The target was a GIY-YIG domain-containing protein from Halanaerobium saccharolyticum, possibly a single domain of it.

Target sequence: MNTIKIGNKTFEEWQEQWIEIGEYKNIDFSKYNKNIGIYKIILDKKVVYIGRATEYDNGGFRKRLSDYTRKSESARSYNSGKKLKQNIKNADIEIIIVGNDLAAVEITKRLEHLMIAIHWPKWNRN

Starting nanobody, numbered sequentially along the chain: QVQLQQSGGGLVQAGGSLRLSCAASGRDFSKYGAGWFRQAPGKEREFVGGISPNRKSTTYADSVRGRFTISRDDAKATVYLQMNSLKPEDTAVYYCATMRSSNNIDVIILKFIWGQGTQVTVSS

All structures and outcomes here were computed, not measured.

The first variant was G50->R + S102->D. In the binder, G50 of CDR2 grazed target W120, and S102 of CDR3 hydrogen-bonded through its backbone to target I118 and H119. When it came to these changes, predicted binding got far worse. No reliable complex emerged; arginine may have lacked room where glycine had been, although aspartate could also have contributed.

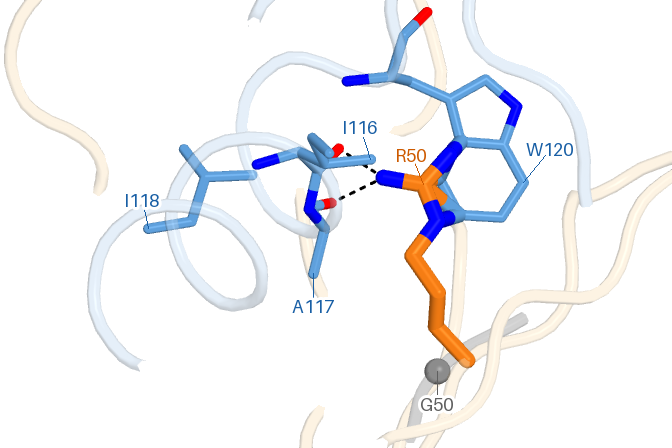
Binder G50->R near target I116, A117, I118 and W120, with the old side chain gray, the new orange and the target blue. Each close-up shows one of several predicted models, with close polar atoms joined by dashes; the text goes by what most predictions agree on, which may be fewer bonds.

S102->F + I109->D altered the same serine and a CDR3 isoleucine resting against target I118. With these changes, predicted recognition deteriorated. F102 lacked the serine's backbone bonds, D109 found no steady partner, and binder N103 let go of target V47. A carboxylate was probably a poor match for nonpolar I118.

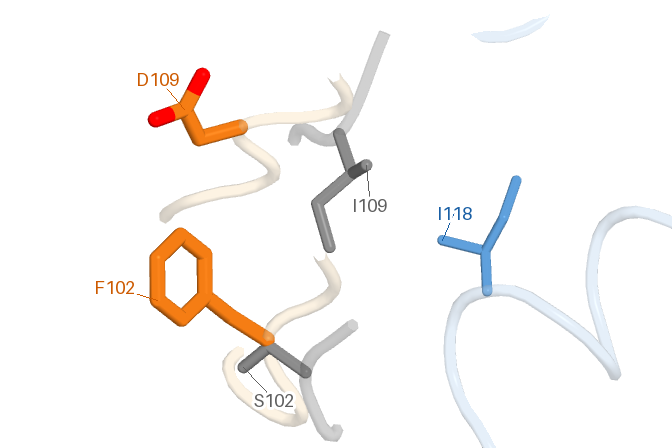
Binder S102->F + I109->D beside target I118.

In G50->D + T59->Y + N103->L, the glycine was replaced along with T59, which lay against target I116, A117 and W120, and N103, which touched target K46 and paired backbones with V47. The expected effect on affinity was severely detrimental. D50 formed a salt bridge with target R125 and Y59 met H113 and I116, but the binder shifted and L103 disengaged. The new ion pair apparently could not offset the disrupted fit.

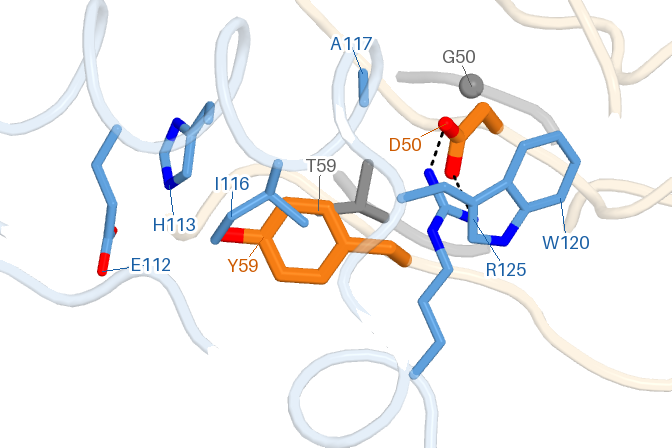
Binder T59->Y + G50->D near target H113, I116, W120 and R125.

N103->V + I105->Y + I108->S lay wholly in CDR3. Besides N103, it replaced I105, which touched target I42 and paired backbones with K45, and I108, which brushed target Q15. Once these changes were made, the modelled interaction was undermined. Y105 spread across target K40, I42, K45 and V47, yet both backbone pairings vanished and S108 lay free. Wider side-chain contact seemed a poor exchange for main-chain bonds.

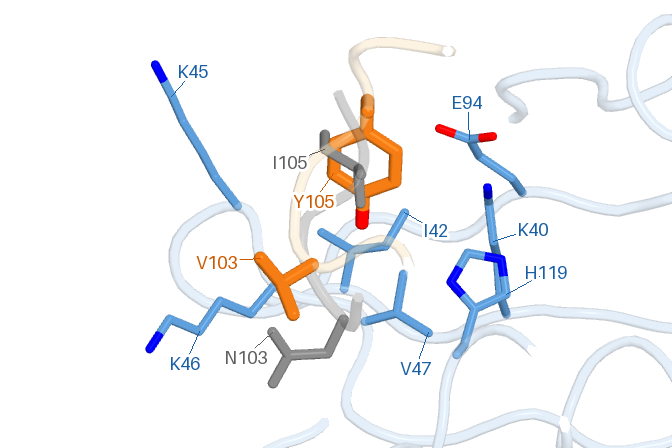
Binder I105->Y + N103->V among target K40, I42, K45 and V47.

S52->A + N103->L + L110->R changed N103 together with a serine against target W120 and a leucine against target E12 and Q15. Predicted binding got worse. A52 still met W120, but neither L103 nor the new arginine held the target, and binder S102 lost its backbone bonds, suggesting that CDR3 had loosened.

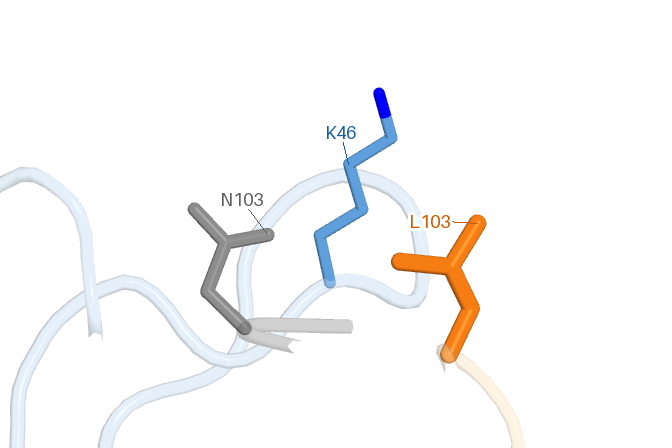
Binder N103->L by target K46, with the old binder laid onto the new pose.

S52->I + P53->K + T59->G replaced CDR2 residues that all bordered target W120, the proline only lightly. Recognition was predicted to deteriorate sharply. With no dependable pose, the cause remained uncertain, although removing proline and introducing glycine could have made the loop too flexible.

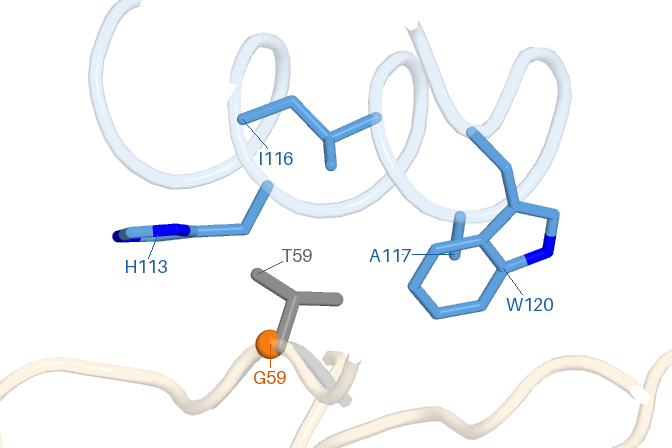
Binder T59->G near target I116, A117 and W120, laid onto the earlier pose.

G50->E + I51->Y + S101->G involved residues that each skimmed target W120, with S101 also near A117 and I118. The computed effect on affinity was strongly detrimental. No credible pose was found, possibly because larger side chains crowded the base of CDR2.

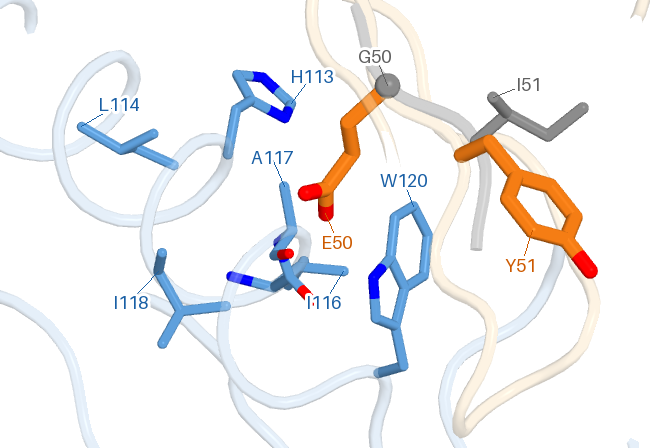
Binder G50->E + I51->Y near target A117 and W120, laid onto the earlier pose.

S52->W + S101->F + I108->D put aromatic rings in place of the serines flanking target W120, and a charge in place of the isoleucine near Q15. Once these changes were made, the predicted interaction was greatly undermined. The complex could not be placed with confidence; the rings may have been too bulky together.

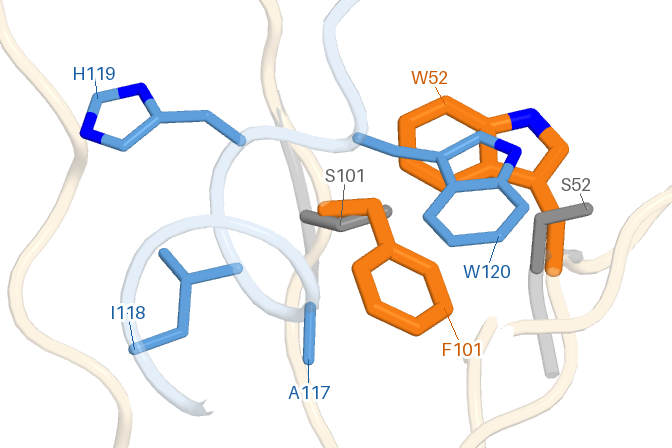
Binder S101->F + S52->W around target A117, I118, H119 and W120.

In T58->S + N104->Y + I109->L, the threonine had lightly touched target W120 and N126, the asparagine had brushed K45 and K46, and the isoleucine had rested on I118. Modelled binding got worse. Y104 settled against target K46 and S58 stayed marginal, while L109 left I118 and binder L110 moved there, abandoning E12. These exchanges did not clearly explain the decline.

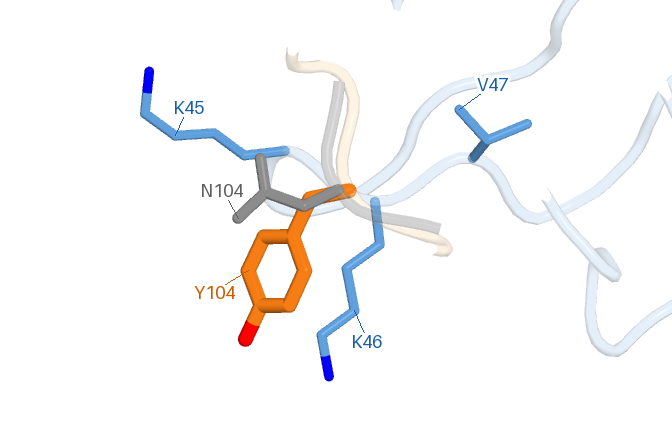
Binder N104->Y beside target K45, K46 and V47.

S57->R + M99->W + L110->V replaced a serine that touched target W120 and hydrogen-bonded to N126, a methionine that grazed I118, and the leucine on E12 and Q15. Predicted recognition improved, and this variant became the running best. R57 bonded to the backbone of target W120, P121 and N124, W99 bonded to that of A117, and V110 covered I118 as binder I109 and F112 withdrew from it. Binder T58 also gained a backbone bond to N126. Arginine and tryptophan can donate hydrogen bonds to exposed carbonyls, a plausible source of the gain, though no change was tested alone.

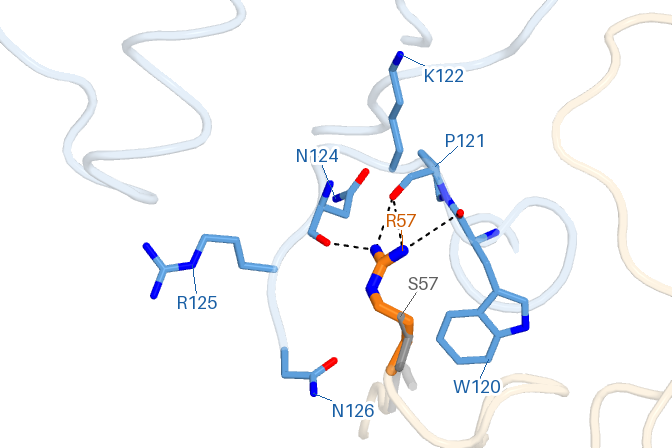
Binder S57->R alongside target W120, P121, N124 and N126.

On that background, G50->F + S52->V + S102->T enlarged the glycine and serine by target W120 and the serine bonded to I118 and H119. The expected effect on affinity was heavily detrimental. V52 and T102 kept the old contacts, and F50 reached target H113 and A117, but binder F47 lost L114 and T59 lost I116 and W120. The ring may have displaced its neighbours from the target helix.

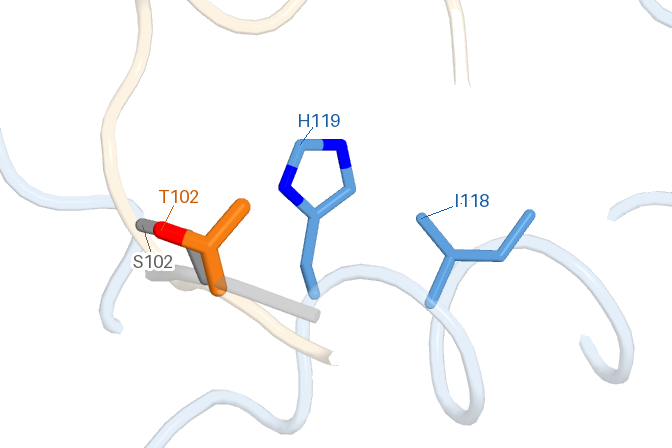
Binder S102->T beside target I118 and H119.

K56->R + N103->H + I105->V changed a lysine whose backbone bonded to target N126 and the CDR3 residues paired with target V47 and K45. The computed interaction was preserved at about the level of the running best, which was retained. H103 and V105 kept those pairings, and histidine added bonds to the backbone of target H119 and W120, while R56 only grazed N126. Gains and losses may have cancelled.

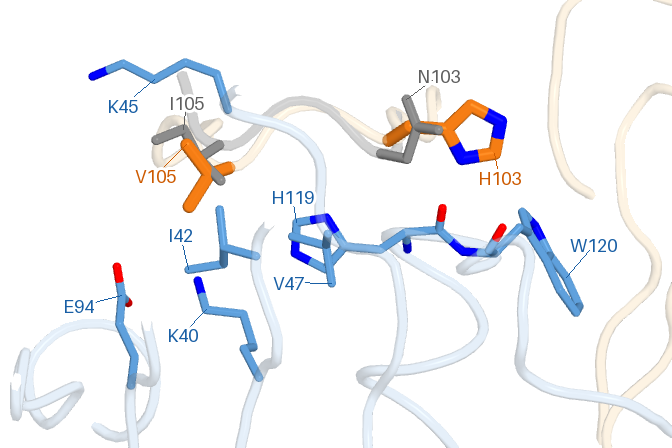
Binder I105->V + N103->H near target I42, K45, V47, H119 and W120.

G50->R + T58->V + S102->V replaced the glycine by target W120 and residues whose backbones bonded to N126 and to I118 and H119. Predicted binding got much worse. As with the earlier arginine at position 50, no trustworthy pose resulted, again consistent with crowding.

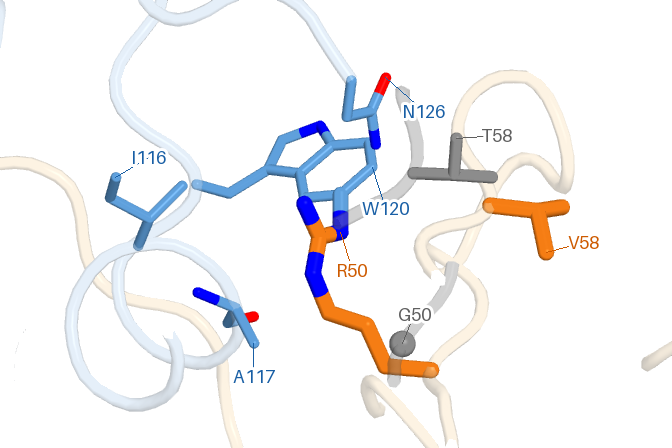
Binder G50->R + T58->V near target I116, A117, W120 and N126.

T58->L + S101->F altered the threonine bonded to target N126 and a serine now lying against I118. Recognition was expected to deteriorate. F101 met target H119 and W120, but L58 lacked the N126 bond, binder T59 left I116, and D62 lost its bond to H113. Accommodating the ring may have strained contacts elsewhere.

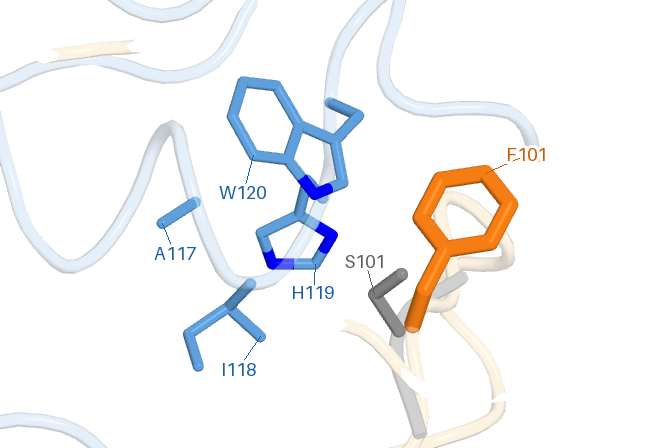
Binder S101->F beside target A117, I118, H119 and W120.

T58->K + N103->S exchanged residues whose backbones bonded to target N126 and V47, respectively. No appreciable effect on affinity was predicted, and the running best stood. S103 maintained the V47 pairing without touching K46, while K58 lost the N126 bond. The V47 pairing thus seemed compatible with several polar side chains.

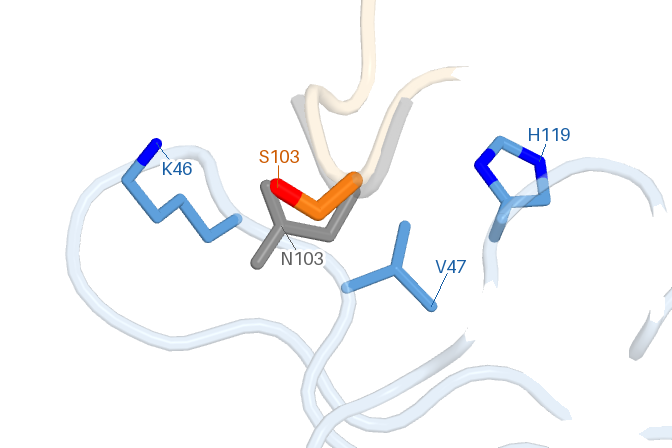
Binder N103->S near target K46, V47 and H119.

G50->I + I51->L changed adjacent residues, both in slight contact with target W120. Once they were replaced, the modelled interaction was badly undermined. I50 met target L114 and A117, but the binder shifted, its framework F47 lost those same partners, and L51 made no lasting contact. The isoleucine apparently competed with F47 for space.

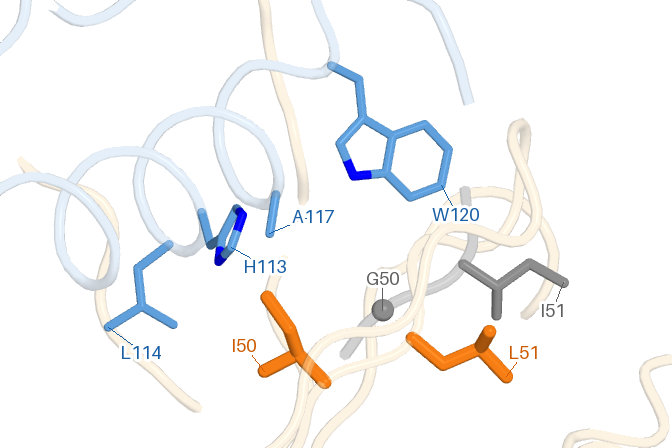
Binder G50->I + I51->L near target H113, L114, A117 and W120.

G33->S + T58->F replaced a CDR1 glycine with no steady target contact and the threonine bonded to target N126. Predicted binding got better, making this the running best. S33 hydrogen-bonded to target W120, F58 kept the backbone bond while lying against N126, and binder S101 gained a bond to the backbone of A117. A small hydroxyl group and a flat ring probably added contact without disturbing the fit; their separate shares were unknown.

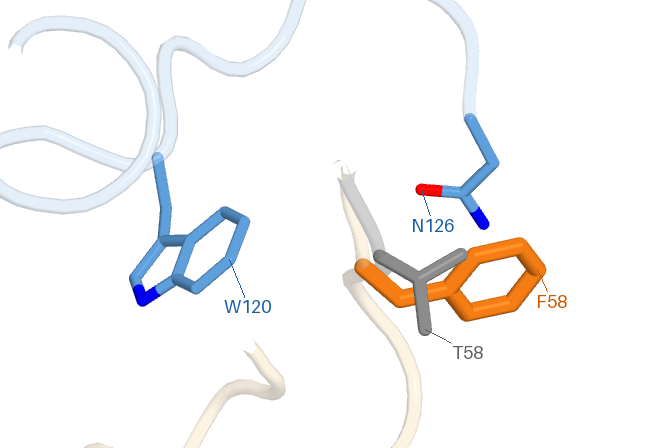
Binder T58->F beside target W120 and N126.

G50->L + S52->I + T59->I placed branched hydrocarbons at positions bordering target W120, where T59 also touched I116. Predicted recognition deteriorated greatly. L50 only skimmed target L114 and A117, I52 met A117 and W120, and I59 moved to H113. The binder shifted and S33 lost its bond to W120, suggesting an overfilled interface.

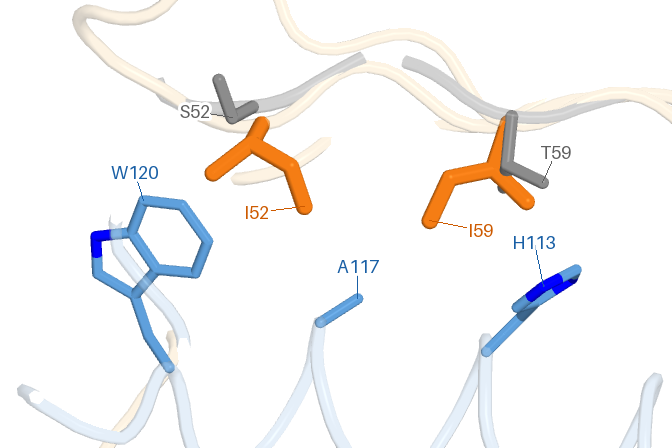
Binder T59->I + S52->I near target H113, A117 and W120, with the old binder laid onto the new pose.

The best design overall carried G33->S + S57->R + T58->F + M99->W + L110->V. It had a confidently modelled interface and was predicted to bind far better than the starting nanobody.

Final sequence: QVQLQQSGGGLVQAGGSLRLSCAASGRDFSKYSAGWFRQAPGKEREFVGGISPNRKRFTYADSVRGRFTISRDDAKATVYLQMNSLKPEDTAVYYCATWRSSNNIDVIIVKFIWGQGTQVTVSS

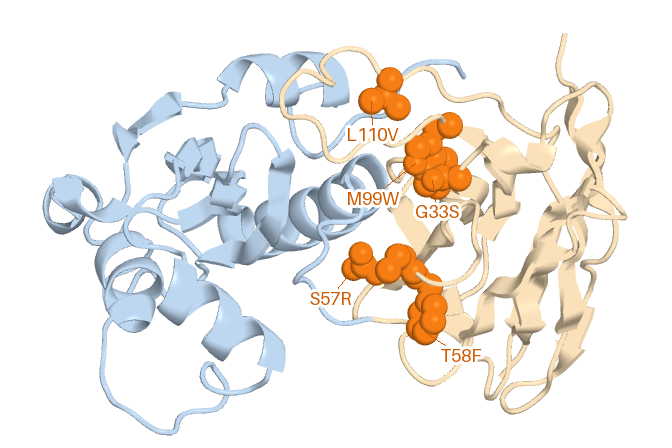
The final complex, with the target pale blue, the binder pale orange and the changed side chains as orange spheres.

The predictions favored a binder fitted closely around target H113 to W120. Its framework aromatics F37, F47 and W114, with F112 of CDR3, covered the nonpolar surface formed by target I4, L114 and A117, while V110 covered I118. At the margins, binder E44 and D62 formed salt bridges with target R110 and R52, respectively.

Exposed target backbone called for hydrogen-bond donors: a long arginine at binder 57 for the loop beyond W120, and tryptophan at 99 for A117. An aromatic ring at 58 suited target N126, and small polar residues at 33, 52, 59 and 101 suited the surroundings of W120. Backbone pairing in CDR3 was best retained with serine at 102, asparagine, histidine or serine at 103, and isoleucine or valine at 105.

Above all, the predictions favored keeping glycine at binder 50, since every variant replacing it fared far worse, albeit always with other changes. They also argued, with the same caveat, against bulk at 52 and 101, aliphatic residues at 103, and new side-chain contacts gained at the expense of backbone pairing or the existing pose.